# An antibody interface on glyoxalase domain-containing protein 5

How does an antibody grip a surface that is both oily and charged? This site on glyoxalase domain-containing protein 5 mixes aromatic side chains with arginines, lysine, aspartates and exposed backbone. Covering the oily parts is favorable, but polar groups that lose their water need new partners.

Target sequence: MIKRLDHLVLTVRDVQATCAFYTRYLQMELITFKGDRKALKFGQQKINLHQYGNEFEPKAHHPTPGSGDLCFITSEPIKLIQTRLESKGIRLEEGPVQRTGANGPILSIYFRDPDGNLLELSNEL

Starting antibody Fv: VH: QVQLVQSGAEVKKPGASVKVSCKASGYIFTNDQIHWVRQAPGQGLEWMGWIYLVSGKPNYAQKVQGRVTMTADTSTSTAYMDLRSLRSDDTAVYYCARSKLYLGLSVWGQGTTVTVSS VL: DIVMTQTPLSLSVTPGQPASISCKSSQSVVDSDGYEDLYWYLQKPGQPPQLLIYEGSNRASGVPDRFSGSGSGTDFTLKISRVEAEDVGIYYCMQYLNLLGTFGQGTKVEIK

Predicted complex (target, then binder):
């Protein structure tokens, strides 16, 4: 029945700051749709953005900046990503550490986005 | 909306220390940096270093290395700059400023005048 | 340290005329991903500095479109297409490569 997650929505304090963060540090593609709505595309998924306090309808009952806890799989070596992020002023919260992914063990690093959402970047092992 | 409010003016003698505070209001992103920049009378801007407001290691300009300590108190959202062994050429207005990473120093405090005289 | 050199150090402009300020770095301010860590600030009389341009060419929020930044590598320019009375002050370039900042010496802009 369900094949994949097509997209999720993050409610954010500052759409411009979120767009800048995800494009520069996570190399996602910024897209605009329906005239003025912003999304961040990667692989076969996207993240749609809602401005906190001015969300598009329909919306979550409790749209809350910073409530996200997201894991992304990447083929780029995690240690290389770690070095690049740290050189640009991103402080890792944890990692590299081994975790359990949906398809087996993963090697992960953790850091925060502008709203305090927890971001995990991982290599599959 | 972020605002930075600094402590009041200070008058010090050579050899003393000064501690300037910078209180942030509004939401603080974990990787936001608080920078310290000073400006001597009639002179340009001089970058002194930065610290994560939430936590982390400071980075200091070479000119002030060894004489400055930057700290932060996350419970009060306040950054501090402590400059020791003051000299008359440390007389300046000291600014704190917030950076959202590569987006530049977008929010500045009002400045704190520090005067060092015998 | 990366030295930032601004020219001219002082500029007197008739209202409505263009102004141009050069900033030259002693080495490239481009990071490993190709982003230019070059910024422009304006300090109006009696005020703290304010951000005008980030990443070499992007205007900060609320900055009028008469301000533009250009250049690459070691050579950068701030242009004001039509100088207005509120543009008076001292303009600074700043680099922030590898998390270590350096300001230029400043360019004073006055109305003639």
């Amino acid at each position: 029945m369900i094949k994949r997650l097509d997209h999720l929505v993050l409610t954010v304090r500052d759409v411009q700051a979120t767009c800048a963060f995800y494009t520069r540090y996570l190399q996602m593609e910024l897209i605009t749709f329906k005239g003025d709505r912003k999304a961040l595309k990667f692989g076969q998924q996207k993240i749609n953005l809602h401005q906190y306090g001015n969300e598009f309808e329909p919306k979550a009952h409790h749209p809350t900046p910073g409530s996200g806890d997201l894991c992304f799989i990447t083929s780029e070596p995690i240690k290389l990503i770690q070095t690049r992020l740290e050189s640009k002023g991103i402080r890792l919260e944890e990692g590299p550490v081994q975790r359990t992914g949906a398809n087996g063990p993963i090697l992960s690093i953790y850091f925060r986005d502008p709203d305090g959402n927890l971001l995990e970047l991982s290599n599959e092992l | 909306q972020v605002q930075l409010v600094q402590s009041g003016a200070e008058v010090k003698k050579p050899g003393a220390s000064v501690k300037v505070s910078c209180k942030a209001s509004g939401y603080i992103f974990t990787n936001d940096q608080i920078h310290w920049v000073r400006q001597a009378p009639g002179q340009g801007l001089e970058w002194m270093g930065w610290i994560y407001l939430v936590s982390g290691k400071p980075n200091y300009a070479q000119k002030v290395q060894g004489r400055v300590t930057m700290t932060a108190d996350t419970s009060t959202s306040t950054a501090y700059m402590d400059l020791r062994s003051l000299r008359s050429d440390d007389t300046a207005v000291y600014y704190c400023a917030r950076s959202k990473l590569y987006l530049g120093l977008s929010v500045w405090g009002q400045g704190t005048t520090v005067t060092v005289s015998s | 340290d990366i030295v930032m050199t601004q020219t001219p150090l002082s500029l007197s402009v008739t209202p409505g005329q263009p102004a141009s300020i050069s900033c030259k770095s002693s080495q490239s301010v481009v990071d490993s991903d190709g982003y230019e860590d070059l910024y422009w600030y304006l300090q109006k009389p009696g005020q703290p500095p304010q951000l005008l341009i980030y990443e070499g060419s992007n205007r900060a929020s609320g900055v009028p479109d008469r301000f533009s930044g250009s250049g690459s590598g070691t050579d950068f320019t701030l242009k004001i297409s039509r100088v207005e009375a509120e543009d008076v002050g001292i303009y600074y370039c700043m680099q922030y490569l590898n998390l270590l900042g350096t300001f230029g010496q400043g360019t004073k802009v006055e109305i003639k």

Each trial mutates the working design, the best variant so far, and is compared with it. All structures and outcomes are computed predictions, untested by experiment. Numbering is sequential along each chain rather than following an antibody scheme.

## The light-chain edge and CDR-H1

Problem: Are light-chain Y35->D and E55->A together predicted to help, hurt or be neutral?

Solution: Neutral, so the working design stays. Light-chain D35 still touches target R24, as the tyrosine does, and adds salt bridges to target R24 and K88. Light-chain A55 loses the glutamate's bridge to R24, so gain and loss may cancel.

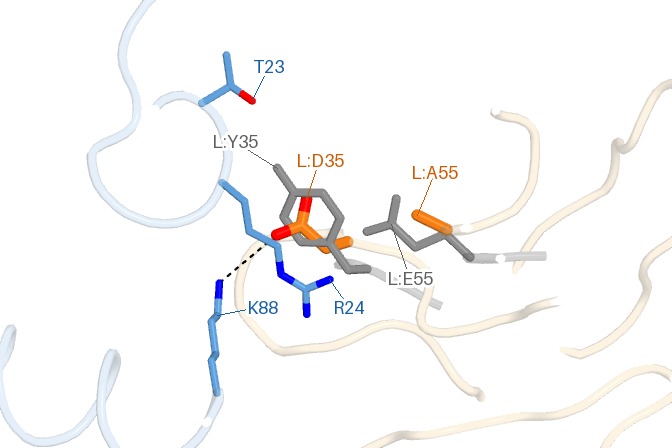
Light-chain Y35->D and E55->A near target R24 and K88, with old side chains gray, new ones orange and target residues blue. Here and below, any dashes link polar atoms that lie close in one sampled model; the description keeps to bonds found in a majority of the models.

Problem: Is heavy-chain N31->T expected to make the antibody stickier?

Solution: No, predicted binding is unchanged, and asparagine stays. It rests against target I90 and hydrogen-bonds to the backbone of target R91. Threonine instead touches target F21 and P114, apparently a fair exchange.

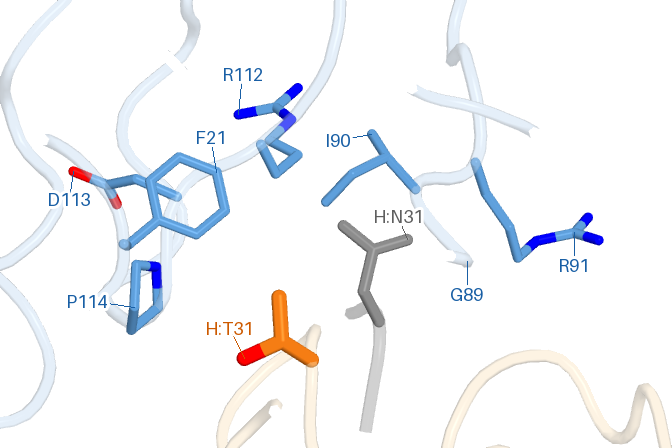
Heavy-chain N31->T with target F21, I90, R91 and P114.

Problem: Should heavy-chain N31->D be considered a downgrade?

Solution: Yes, a large predicted downgrade, and it is dropped. No reliable bound arrangement emerges. Aspartate resembles asparagine in shape, but its side chain cannot donate a hydrogen bond, and its charge may be costly beside oily target I90.

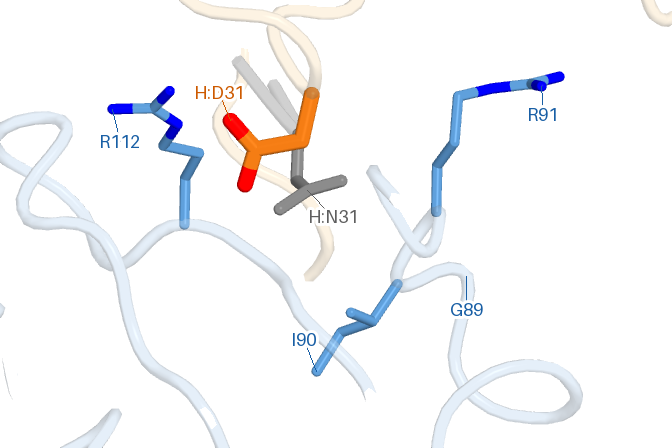
Heavy-chain N31->D with target I90, R91 and R112.

Problem: Do heavy-chain N31->I and K100->V improve predicted binding?

Solution: No, it is on a par, and neither is kept. Like threonine, isoleucine trades the asparagine's contacts for target F21 and P114. In CDR-H3, valine gives up the lysine's salt bridge to target D14. The two effects cannot be separated here.

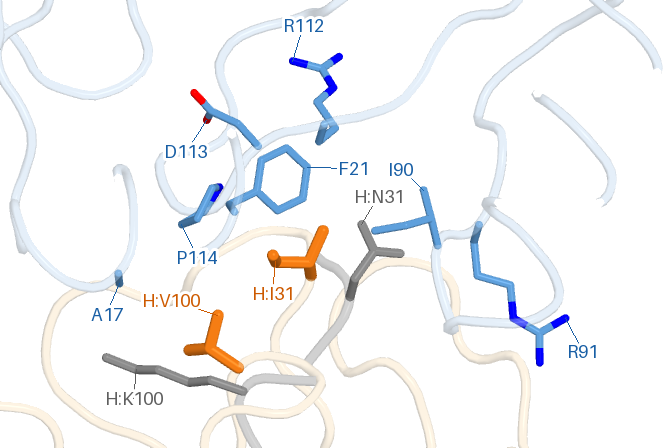
Heavy-chain N31->I and K100->V with target A17, F21, I90 and P114.

## CDR-H2, CDR-L1 and neighboring loops

Problem: Does heavy-chain S55->L damage the interface?

Solution: No, binding is predicted to hold, though without a gain serine stays. Serine only grazes target R91. Leucine lies against it, but heavy-chain Y52 loses its own R91 contact, so one contact may simply replace another.

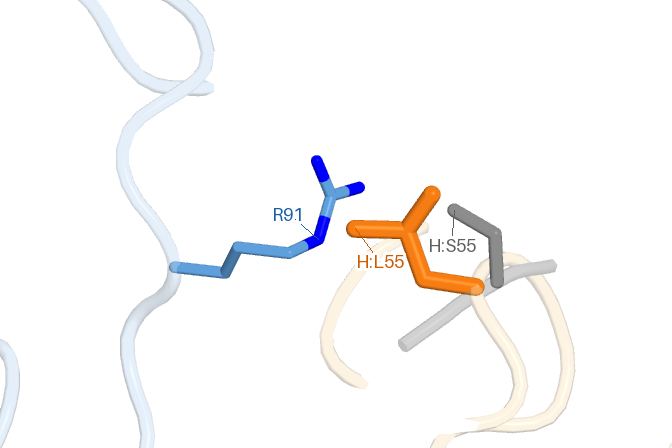
Heavy-chain S55->L beside target R91.

Problem: Is predicted binding preserved with light-chain S32->E and E55->Y?

Solution: Yes, essentially preserved, and the working design stands. Light-chain E32 turns a glancing contact with target K88 into a salt bridge, while light-chain Y55 touches target R24 without the former bridge. Again, one charge pair is exchanged for another.

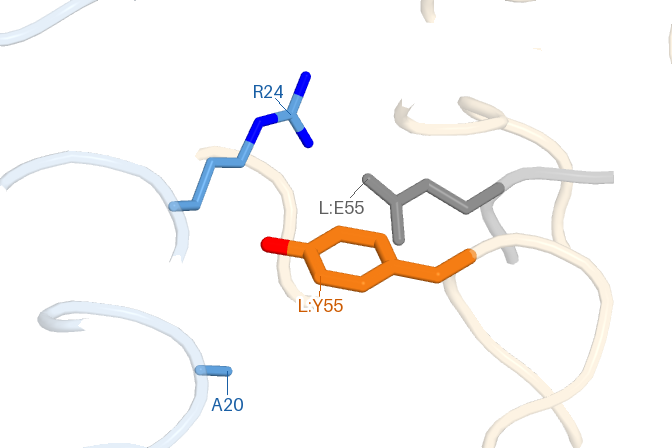
Light-chain E55->Y near target A20 and R24.

Problem: Does heavy-chain N31->R help, hurt or make no difference?

Solution: It is predicted to hurt badly and is discarded. With arginine replacing the asparagine at target I90 and R91, the antibody cannot be placed reliably. Both charges now fare poorly where threonine and isoleucine are tolerated, suggesting this spot needs an uncharged side chain.

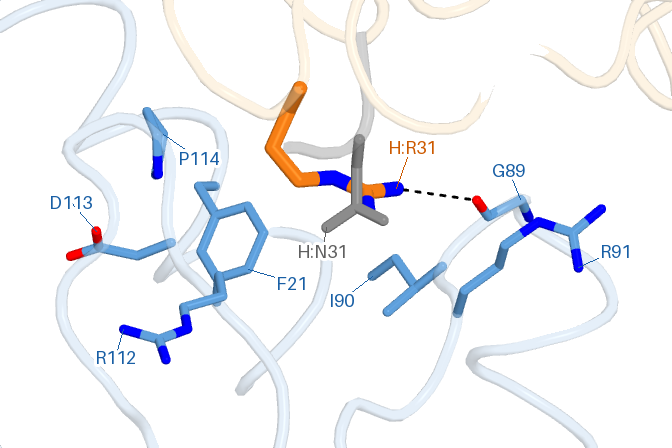
Heavy-chain N31->R with target F21, I90, R91 and R112.

Problem: Is heavy-chain S55->D expected to make the antibody stickier?

Solution: Yes, it is predicted to be stickier and joins the working design. Where serine hardly reaches target R91, aspartate lies against it and forms a salt bridge. Heavy-chain N31 also gains a hydrogen bond to the backbone of target R112, while heavy-chain Y102 loses one to target A20. Since leucine touches R91 without benefit, complementary charge is the likely advantage.

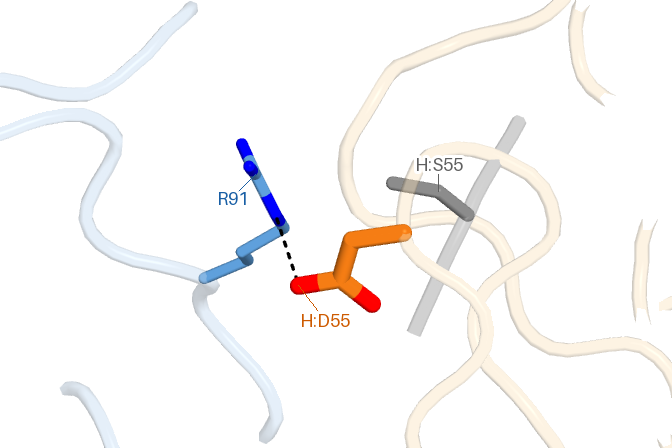
Heavy-chain S55->D beside target R91.

## Around CDR-H3 and CDR-L3

Problem: Is heavy-chain L101->Y a downgrade from the working design?

Solution: Yes, a predicted downgrade, so leucine stays. It nestles among target F21, Y25, G89 and I90. Tyrosine keeps all but G89 and hydrogen-bonds to the backbone of target R112, yet heavy-chain Y27 and F29 lose contacts. The larger ring may unsettle neighboring CDR-H1.

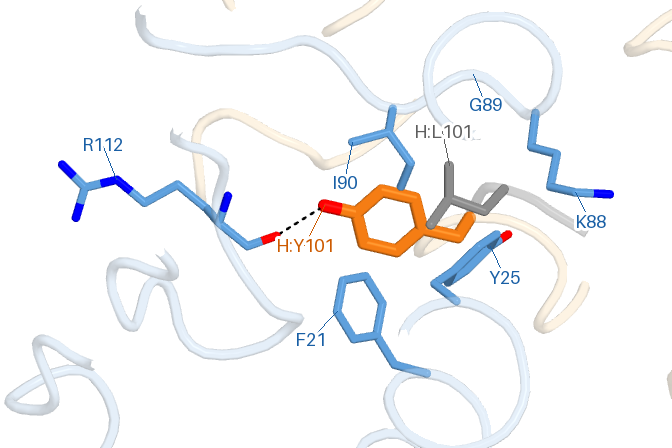
Heavy-chain L101->Y with target F21, Y25, I90 and R112.

Problem: Do heavy-chain T30->S and light-chain L99->D improve predicted binding?

Solution: No, it declines sharply, and both are dropped. Beforehand, heavy-chain T30 touches target R112, and light-chain L99 covers target S87, K88 and G89. The variant has no dependable modelled placement. Pressing a carboxylate against backbone oxygens could be costly, but neither mutation is tested alone.

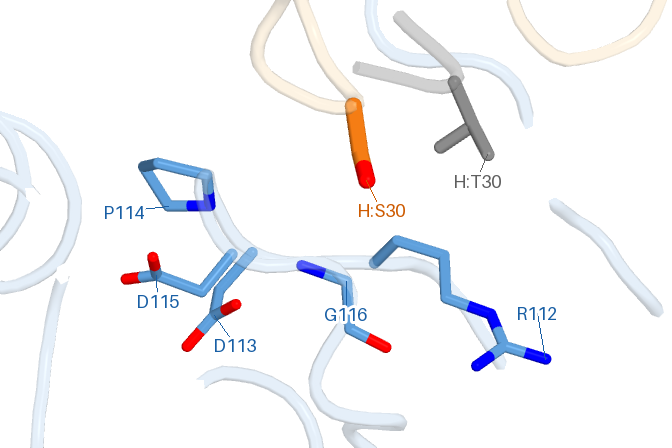
Heavy-chain T30->S near target R112, D113 and P114.

Problem: Do heavy-chain L101->Y and Y102->E damage the interface?

Solution: Yes, predicted binding suffers greatly, and neither is kept. The ring of heavy-chain Y102 lies against target A20 and R24, whereas the variant's contacts are uncertain. The drop exceeds that for L101->Y alone, suggesting that glutamate replaces the ring poorly despite the nearby arginine.

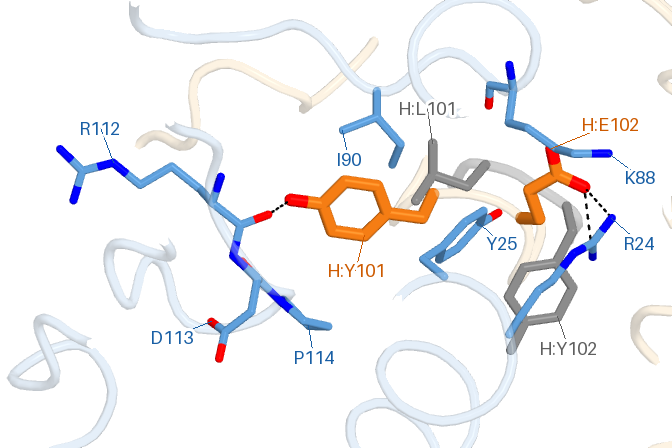
Heavy-chain L101->Y and Y102->E with target R24, Y25 and I90.

Problem: Is predicted binding preserved with heavy-chain G104->V and light-chain D37->L?

Solution: Preserved and improved, so both enter the working design. Neither position steadily touches the target before or after, since light-chain D37 has already lost its initial salt bridge to target R24. The contacts do not explain the gain. A stiffer CDR-H3 or better internal packing is possible, but neither mutation can be credited alone.

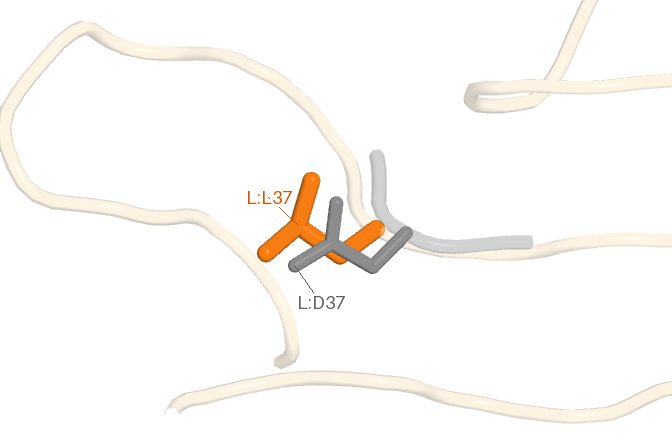
Light-chain D37->L, with no target residue close enough to draw.

Problem: Is heavy-chain Y102->P helpful, harmful or neutral?

Solution: It is predicted to be very harmful, so tyrosine stays. The antibody shifts, with proline meeting target F21 and Y25 instead of A20 and R24, and heavy-chain V54 losing touch with target R91. Losing the aromatic ring and constraining the backbone may both contribute.

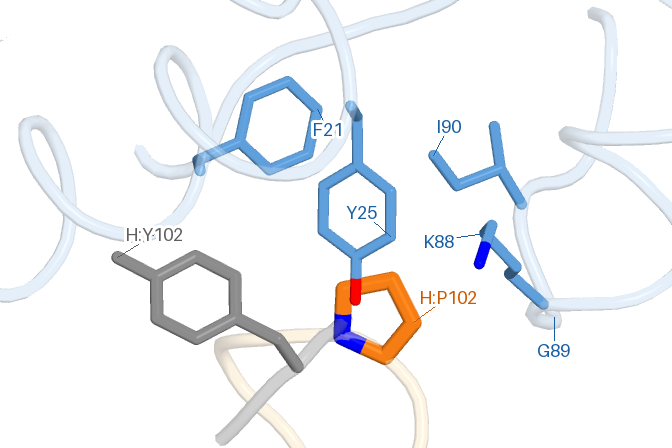
Heavy-chain Y102->P near target F21 and Y25, with the old antibody laid onto the new pose.

## CDR-H1 and the target loop at P114

Problem: Is heavy-chain F29->S expected to make the antibody stickier?

Solution: Yes, predicted binding improves, and serine is carried forward. Phenylalanine presses against target D113 and P114, which serine only brushes, while heavy-chain L101 regains a contact with target G89. A small polar residue may let the loops settle better, though the contacts alone do not establish why.

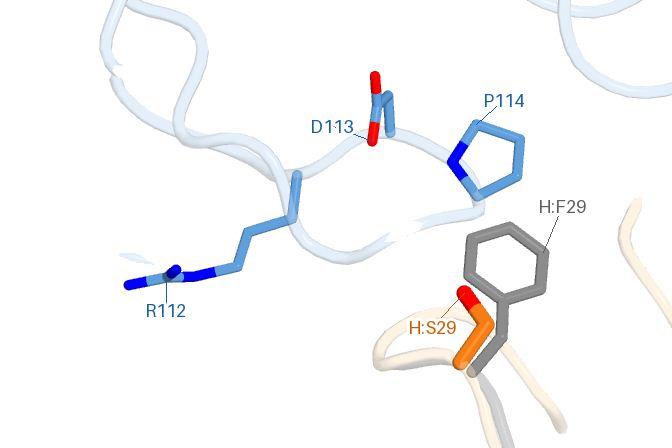
Heavy-chain F29->S near target R112, D113 and P114.

Problem: Should heavy-chain Y27->R be considered a downgrade?

Solution: No, it is predicted to be a lateral move, and tyrosine stays. Tyrosine touches target R13 and D115 and hydrogen-bonds to the backbone of target P114 and D115. Arginine keeps only the R13 contact and brings like charges together. The contacts do not explain why this is tolerated.

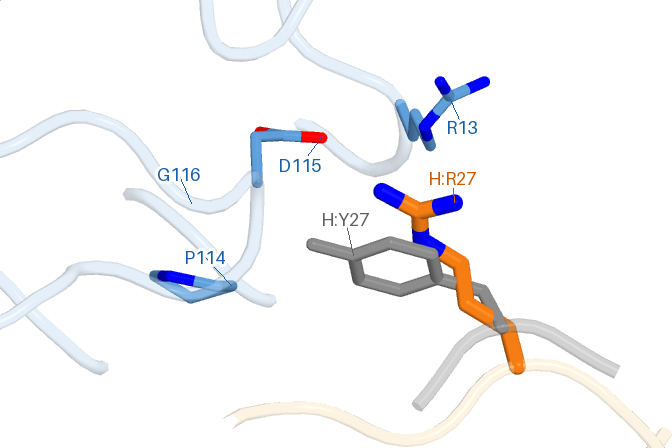
Heavy-chain Y27->R near target R13, P114 and D115.

## The whole interface

The best design carries heavy-chain F29->S, S55->D and G104->V with light-chain D37->L, and is predicted to rank far above the start.

Final sequence: VH: QVQLVQSGAEVKKPGASVKVSCKASGYISTNDQIHWVRQAPGQGLEWMGWIYLVDGKPNYAQKVQGRVTMTADTSTSTAYMDLRSLRSDDTAVYYCARSKLYLVLSVWGQGTTVTVSS VL: DIVMTQTPLSLSVTPGQPASISCKSSQSVVDSDGYELLYWYLQKPGQPPQLLIYEGSNRASGVPDRFSGSGSGTDFTLKISRVEAEDVGIYYCMQYLNLLGTFGQGTKVEIK

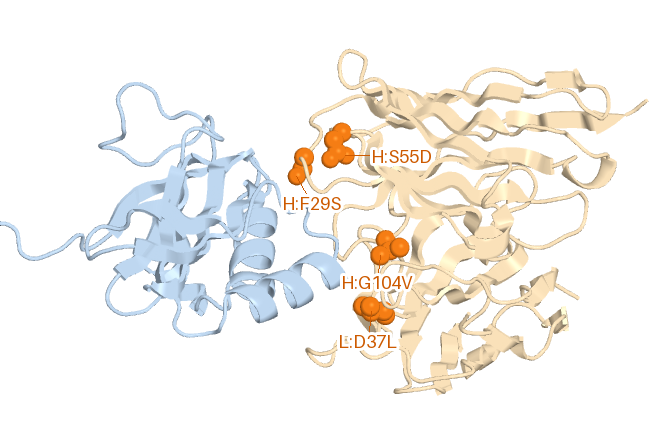
The final complex, with the target pale blue, the antibody pale orange and side chains that differ from the start as orange spheres.

The predictions favor a snug, uncharged center: leucine at heavy-chain 101 against target F21, Y25 and I90, tyrosine at heavy-chain 102 against target A20 and R24, and a modest neutral side chain at heavy-chain 31. Light-chain L99 and heavy-chain T30 seem worth keeping, although they are tested only together.

Around that center, they favor acids facing the target's bases: heavy-chain D55 at target R91, light-chain D31 and D33 at target K88, and light-chain E55 at target R24. Relocating the light-chain salt bridges brings no predicted gain. At heavy-chain 29, small serine is preferred to phenylalanine, and the nonpolar pair of heavy-chain V104 and light-chain L37 is favored without steady target contact.

The changes to avoid, by these predictions, are either charge at heavy-chain 31, a bulky tyrosine at heavy-chain 101, and loss of the aromatic ring at heavy-chain 102.